Mutations in a minibinder designed against the acyl-CoA thioesterase YbgC

The target is YbgC from Planctomycetota, an acyl-CoA thioesterase, and the sequence used may represent one domain of the protein.

Target sequence: MPFHTEQLVEFRDTDAAGIAHFASFFGWMEAAEHRLLRSLGIDILPEQQTATEPHATPSDSTEQPPDEPAVTWPRINSSCQYHRAARFEDLLTVTVNVKKIGNSAVTYEFGFSNPQGDAIATGEITSVCCTLSAGGVLAKAEIPSSIRRKLETL

The site combines a strand, running from I76 to Y82 and flanked by R75 and H83, with a neighbouring helical surface that carries F22, A23, F26, G27 and E30. All structures and effects on binding described here come from a structure prediction model, and none from a laboratory test.

Starting binder, 87 residues: DDDDLIRYLSASLSYDGGGYEFRVRYRTRDRESTATVYLEPLDDGRAYVAVLDDDGTLIAESRSPRSDSLDLIRRLAAAALELLRRR

Predicted starting complex, target first:
């Protein structure tokens, strides 16, 4: 059930000693969250309509049902605990789990490990379900049922 | 040699207001310290970056021609490490 992805520690992610910056993990967690949502067919940029597909593709419905509001997921909190240094060219396994699904917010947990199975870091991101009004104003919204069901499969 | 290495312990990121704030706990040798790394986007599309020590003293600052959040995070990490090398 847990979602897994990989992250190579690249030169730009490290300091002069070849150790990954503390901040690199936050970018990696955000990317892993995005990959999880894509794997579930959850759009995070509702203005990104499929303009290149003038008609619906009925056999592969990756969009939300038409009667649910389009939502976006601003993050409100992130944190990371570091257990072991990650070094240039380490290939990290990133696991992503859904820790909590509230009415309007989701908390994701992340685990980083090296190929030897050592725990490198653990982290959390909390994202809030919002609708975007015509004025560009975000309003907190309840998680649409279709998205909630997808998140609950984790 | 691990004696000269920075070992990060934890970090938290707040997205509040018009800026970002990391609070970072780290260890060099046997000493634990905290740094606050503050980012604020500026009206001209640049970003302001500041690093504060345990006492809240400004120990480094920079302005960037970009406001890309990932680039700002990397500059924060670089600034924090540079300050730790001085100690």
């Amino acid at each position: 059930m847990p979602f897994h992805t990989e992250q190579l520690v690249e030169f730009r992610d490290t300091d002069a000693a070849g150790i990954a910056h503390f901040a690199s993990f936050f970018g990696w967690m955000e990317a892993a969250e995005h990959r999880l949502l894509r794997s579930l067919g959850i759009d995070i940029l509702p203005e990104q309509q499929t303009a290149t597909e003038p008609h619906a593709t009925p056999s592969d419905s990756t969009e939300q049902p038409p009667d649910e509001p389009a939502v976006t997921w601003p993050r409100i909190n992130s944190s990371c605990q570091y257990h072991r240094a990650a070094r240039f060219e380490d290939l990290l396994t990133v696991t992503v789990n859904v820790k909590k699904i509230g009415n309007s917010a989701v908390t994701y947990e992340f685990g980083f490990s090296n190929p030897q199975g050592d725990a490198i870091a653990t982290g959390e991101i909390t994202s809030v379900c919002c609708t975007l009004s015509a004025g560009g104003v975000l309003a907190k919204a309840e998680i649409p049922s279709s998205i909630r069901r997808k998140l609950e499969t984790l | 040699d691990d004696d000269d290495l920075i070992r990060y312990l934890s970090a938290s990121l707040s997205y509040d207001g018009g800026g970002y704030e990391f609070r970072v706990r780290y260890r060099t040798r046997d000493r634990e310290s905290t740094a606050t790394v503050y980012l604020e986007p500026l009206d001209d599309g640049r970003a302001y970056v500041a690093v504060l020590d345990d006492d809240g003293t400004l120990i480094a600052e920079s302005r960037s021609p970009r406001s890309d959040s990932l680039d700002l995070i990397r500059r924060l990490a670089a600034a924090a490490l540079e300050l730790l090398r001085r100690r």

In the starting model, the binder's first strand pairs with the target strand, with backbone hydrogen bonds from binder L9, A11 and L13 to target Y82, C80 and S78, respectively. Binder F22, V24 and A77 rest against target F22. Each round mutates the running best, initially this starting design, and is compared with it.

Round 1 changes L to A at position 70, in the binder's helix. Computed binding is essentially unchanged. The leucine only grazes target G27, and the alanine makes no consistent contact. Elsewhere, binder R74 gains a salt bridge to target E30, while binder Y8 leaves target H21. In this pose the leucine seems to contribute little that truncation could remove. The starting design remains the running best.

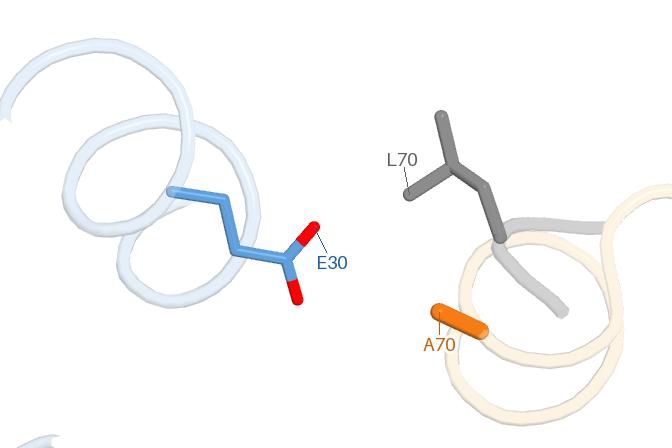
L to A at binder position 70 near target E30, with the old binder overlaid on the new pose, the old side chain in gray, the new one in orange and target residues in blue. Here and below, any dashes link polar atoms that lie close in one sampled model; some don't hold up in repeat predictions, and the text doesn't count them.

Round 2 introduces L to E at position 81, further along the helix, and the design ranks about the same. The leucine has no lasting contact with the target, whereas the glutamate accepts a hydrogen bond from target H21. However, binder Y8 loses H21 and binder L13 loses target F26, so the gains and losses may cancel. The mutation is not kept.

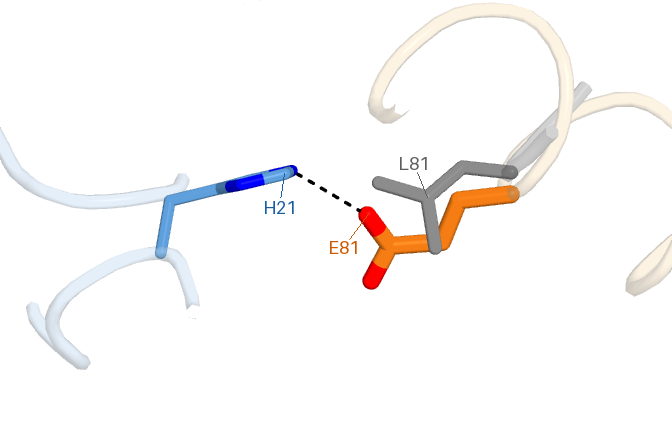
L to E at binder position 81 with target H21, the old binder overlaid on the new pose.

Round 3 combines S to T at position 12, in the first strand, with R to V at position 74, in the helix. The result is a far better predicted binder. S12 only brushes the target, while T12 sits against target S79. R74 donates a hydrogen bond to the backbone of target R12, but in doing so brings two positive charges together. V74 instead lies on target A23 and F26, a nonpolar surface suited to a small hydrocarbon side chain. The binder also settles into a different pose, in which its S14 and S69 hydrogen-bond to target N77 and E30, respectively, and its L70 reaches target F26, although Y8 and L13 give up some packing. Relief of charge repulsion and a closer hydrophobic fit plausibly help, but the two mutations cannot be credited separately. Both enter the running best.

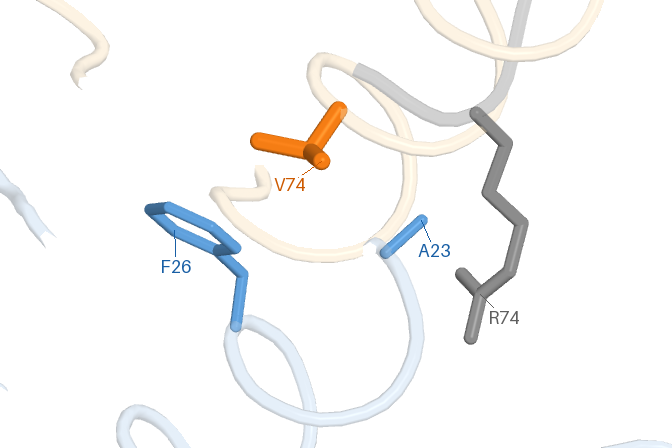
R to V at binder position 74 with target A23 and F26, the old binder overlaid on the new pose.

In round 4, the mutation is V to F at position 74. Computed binding goes down sharply. The phenylalanine keeps the valine's contacts with target A23 and F26 and extends to G27. Yet the hydrogen bonds of binder S14 and S69 disappear, as does the contact between binder L70 and target F26, and new packing by binder Y8 and A11 does not compensate. The ring is probably too large to let the helix sit as before. V74 stays.

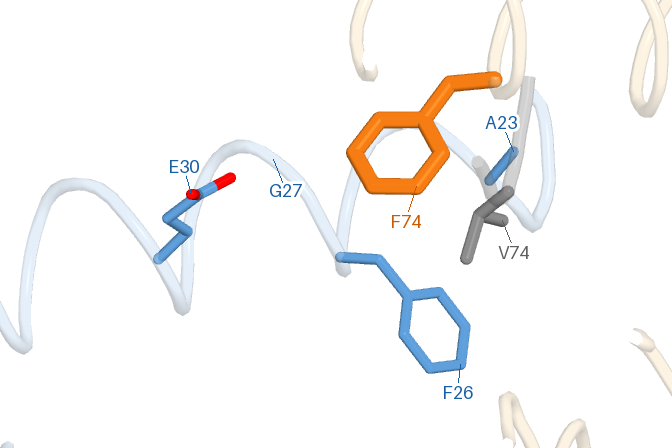
V to F at binder position 74 with target A23, F26, G27 and E30.

Round 5 replaces A with L at position 11, in the paired strand. This design underperforms by a wide margin in silico. The alanine lies against target F26 and Y82. The leucine retains the backbone hydrogen bond to target C80, but its side chain touches F22 and F26. Meanwhile binder F22 loses both of these target rings, and binder V24 loses target F22. The larger side chain appears to displace the binder's second strand from the aromatic patch, and it is not adopted.

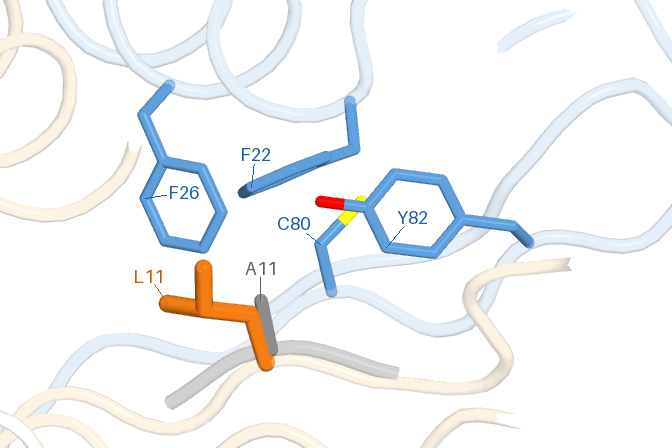
A to L at binder position 11 with target F22, F26, C80 and Y82.

Round 6 makes two helix mutations, V to I at position 74 and A to S at position 78. The pair ranks much worse. Isoleucine touches target A23 and F26 just as valine does, while the serine only skims target F22, against which the alanine rests. Binder S69 and L70 lose their hydrogen bonds to target E30, and L70 also leaves F26. Extra bulk at 74, a hydroxyl facing a nonpolar ring at 78, or both could be responsible. Neither mutation is carried forward.

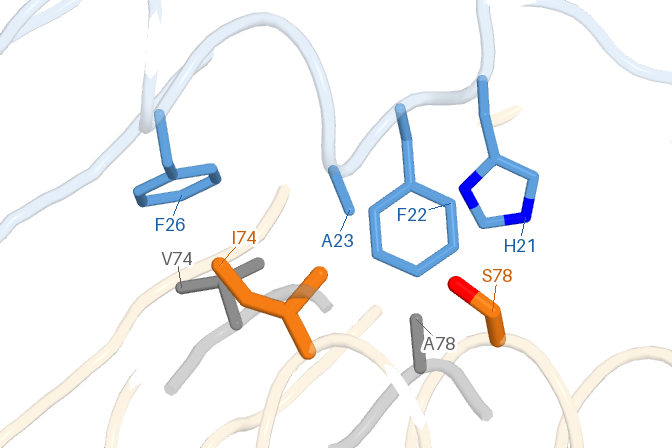
V to I at binder position 74 and A to S at position 78, with target H21, F22, A23 and F26.

Round 7 changes S to T at position 14, in the first strand, and is predicted to boost binding. Both residues hydrogen-bond to target N77, so the contacts do not explain the gain. One possibility is that threonine, which branches at its beta carbon and favors strands, steadies the paired segment while keeping the hydroxyl. T14 joins the running best.

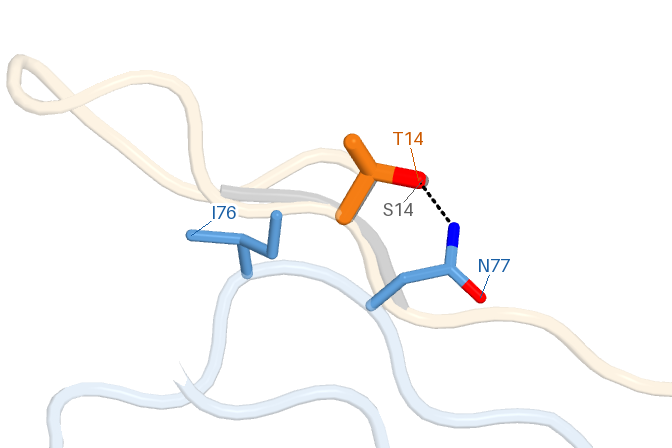
S to T at binder position 14 with target I76 and N77.

Round 8 pairs G to P at position 17, in a loop, with A to H at position 77, in the helix. Computed binding falls steeply. Position 17 stays clear of the target with either residue. A77 has no consistent target contact in the running best, and the histidine reaches target F22. At the same time, binder T14, Y15 and S69 lose their hydrogen bonds to target N77, the I76 backbone and E30, respectively. A proline restricting the loop or a histidine crowding the interface could each disturb the fit, and this round alone cannot distinguish them. Both are dropped.

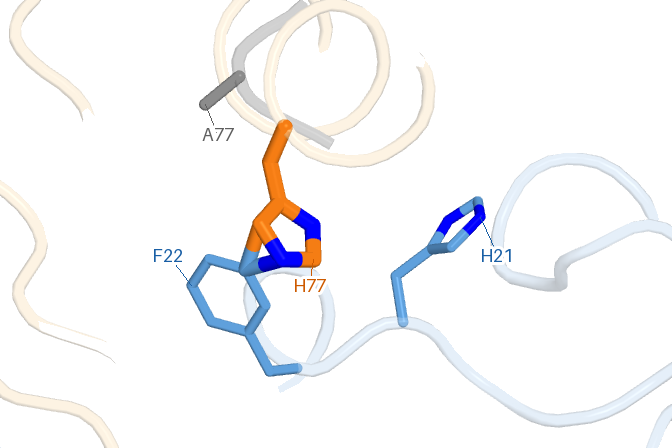
A to H at binder position 77 with target H21 and F22, the old binder overlaid on the new pose.

Round 9 tests A to H at position 77 alone. It yields a much poorer predicted binder. The histidine again meets target F22, and binder L70 loses its backbone hydrogen bond to target E30 and its contact with R75. The histidine is thus sufficient for a large loss, perhaps because it props the helix away from the target. The effect of the proline in round 8 remains unknown, and A77 is retained.

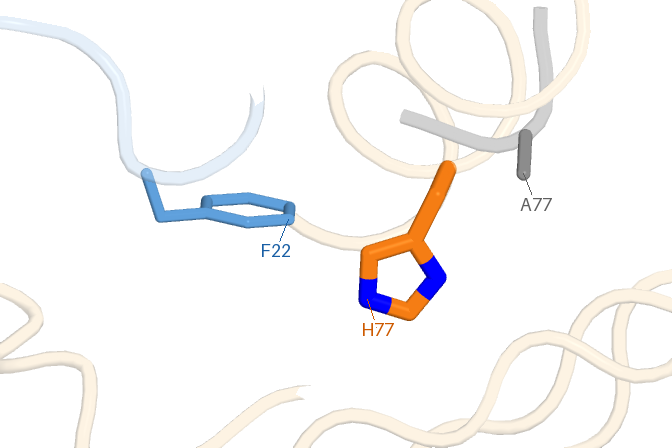
A to H at binder position 77 with target F22.

Round 10 substitutes V to K at position 74, which is predicted to diminish binding greatly. The lysine abandons target A23 and F26, forms a salt bridge with D13, hydrogen-bonds to the H21 backbone and touches S24, while also coming near the positive R12. The binder moves, and its T14, Y15 and S69 lose their hydrogen bonds. The new polar contacts seem a poor exchange for the seating that valine allows, so the running best is unchanged.

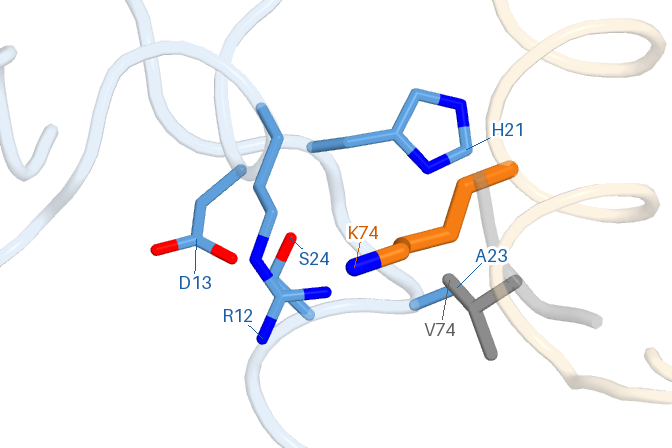
V to K at binder position 74 with target R12, D13, H21, A23 and S24, the old binder overlaid on the new pose.

For round 11, the mutation is L to V at position 5, in the loop before the first strand. Computed binding holds level. Although L5 touches target I19 in the starting model, neither residue engages the target consistently in the present pose, which probably explains the indifference. The leucine is left in place.

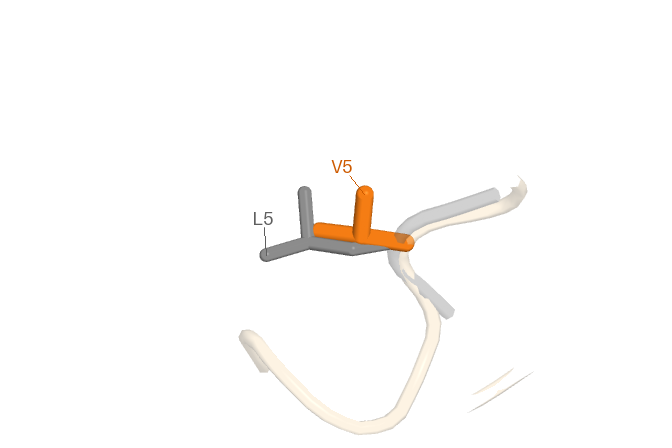
L to V at binder position 5, with no target residue near enough to be drawn.

Round 12 combines I to L at position 73 with V to K at position 74, both in the helix. The design ranks far worse. Neither residue at 73 makes a lasting target contact. The lysine keeps target A23 but loses F26, and along the strand binder S10, T14 and Y15 lose their contacts with target Q81, N77 and I76. Since lysine alone causes a large drop, it is the likely cause here, and L73 offers no rescue. Neither is kept.

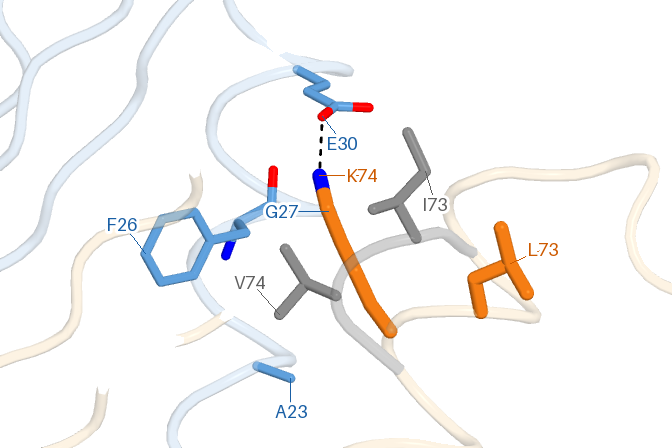
I to L at binder position 73 and V to K at position 74, with target A23, F26, G27 and E30.

Round 13 joins Y to F at position 26, in the binder's second strand, to V to K at position 74. This combination underperforms heavily in silico. Binder position 26 is out of contact before and after. The lysine loses target F26, forms the salt bridge to D13 and hydrogen-bonds to S24, and the hydrogen bonds of binder T14, Y15 and S69 are lost as in round 10. The resemblance again implicates the lysine, and both mutations are discarded.

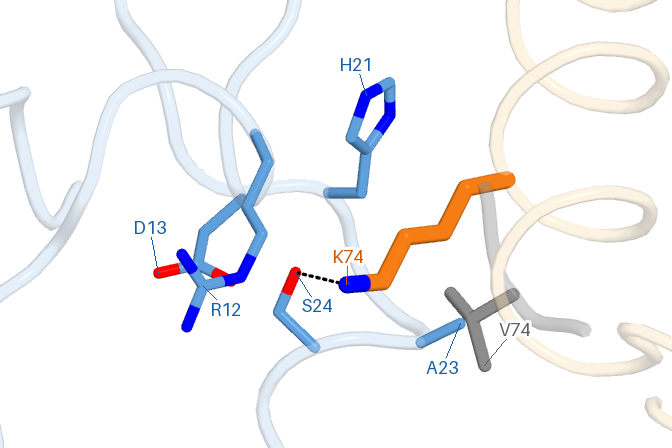
V to K at binder position 74 with target R12, D13, H21, A23 and S24, the old binder overlaid on the new pose.

Round 14 changes S to A at position 69, in the loop leading into the helix. Computed binding goes down by a large amount. Removing the hydroxyl eliminates the hydrogen bond to target E30. The adjacent binder L70 also loses its backbone hydrogen bond to E30 and its contacts with target R75 and S78. The serine therefore appears to help anchor the start of the helix on the target's carboxylate, and it is retained.

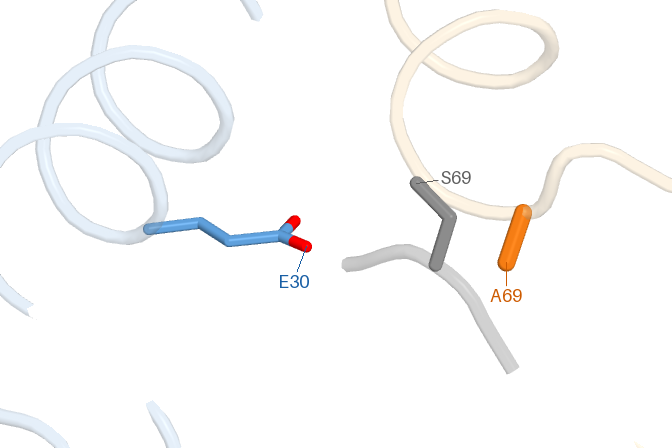
S to A at binder position 69 with target E30.

Round 15 introduces L to F at position 70 and D to E at position 71, at the start of the helix. The design is a poorer predicted binder. L70, peripheral in round 1, now lies among target F26, E30, R75, S78 and I125. The phenylalanine keeps these contacts except I125, but loses the backbone hydrogen bond to E30. D71 touches target G27 and also bonds to E30 through its backbone, whereas the longer glutamate loses both interactions and puts its negative charge near E30. The hydrogen bond from binder S69 goes too. Poor fit of the ring, charge repulsion or both may be at work, and neither mutation is adopted.

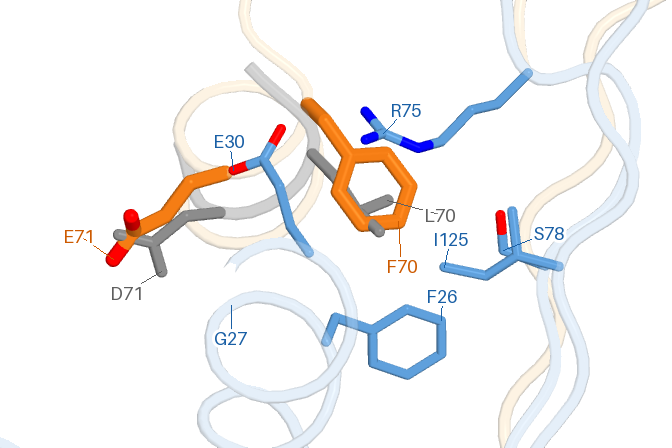
L to F at binder position 70 and D to E at position 71, with target F26, G27, E30, R75, S78 and I125.

The best design overall is that of round 7, carrying S to T at positions 12 and 14 and R to V at position 74. It is a far better predicted binder than the starting design, and its interface is modelled with confidence.

Final binder: DDDDLIRYLSATLTYDGGGYEFRVRYRTRDRESTATVYLEPLDDGRAYVAVLDDDGTLIAESRSPRSDSLDLIVRLAAAALELLRRR

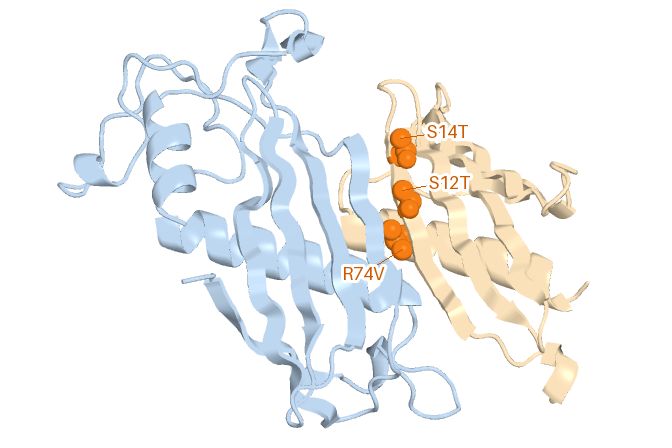
The whole final complex, with the target in pale blue, the binder in pale orange and the side chains that differ from the start as orange spheres.

For this target, the predictions favor a binder strand whose backbone pairs with target Y82, C80, S78 and I76 through positions 9, 11, 13 and 15. They favor alanine at 11, leaving room for binder F22 and V24 on the target's aromatic patch, and threonine at 14 beside target N77. The best design also has threonine at 12, though its separate contribution is untested. In the helix, they favor a compact nonpolar valine at 74 against target A23 and F26, and a small residue at 77, with alanine at 78 resting on target F22. Target E30 is best met by the hydroxyl of binder S69 and the backbone of L70 and D71, with the leucine filling the space beside target F26 and I125.

The predictions disfavor extra bulk at binder positions 11, 74 and 77, a long positive side chain at 74, loss of the hydroxyl at 69, and the combined enlargement of 70 and 71. In these models, a new contact, even a salt bridge, does not pay when it disrupts the strand pairing, the aromatic packing or the hydrogen bonds to target E30.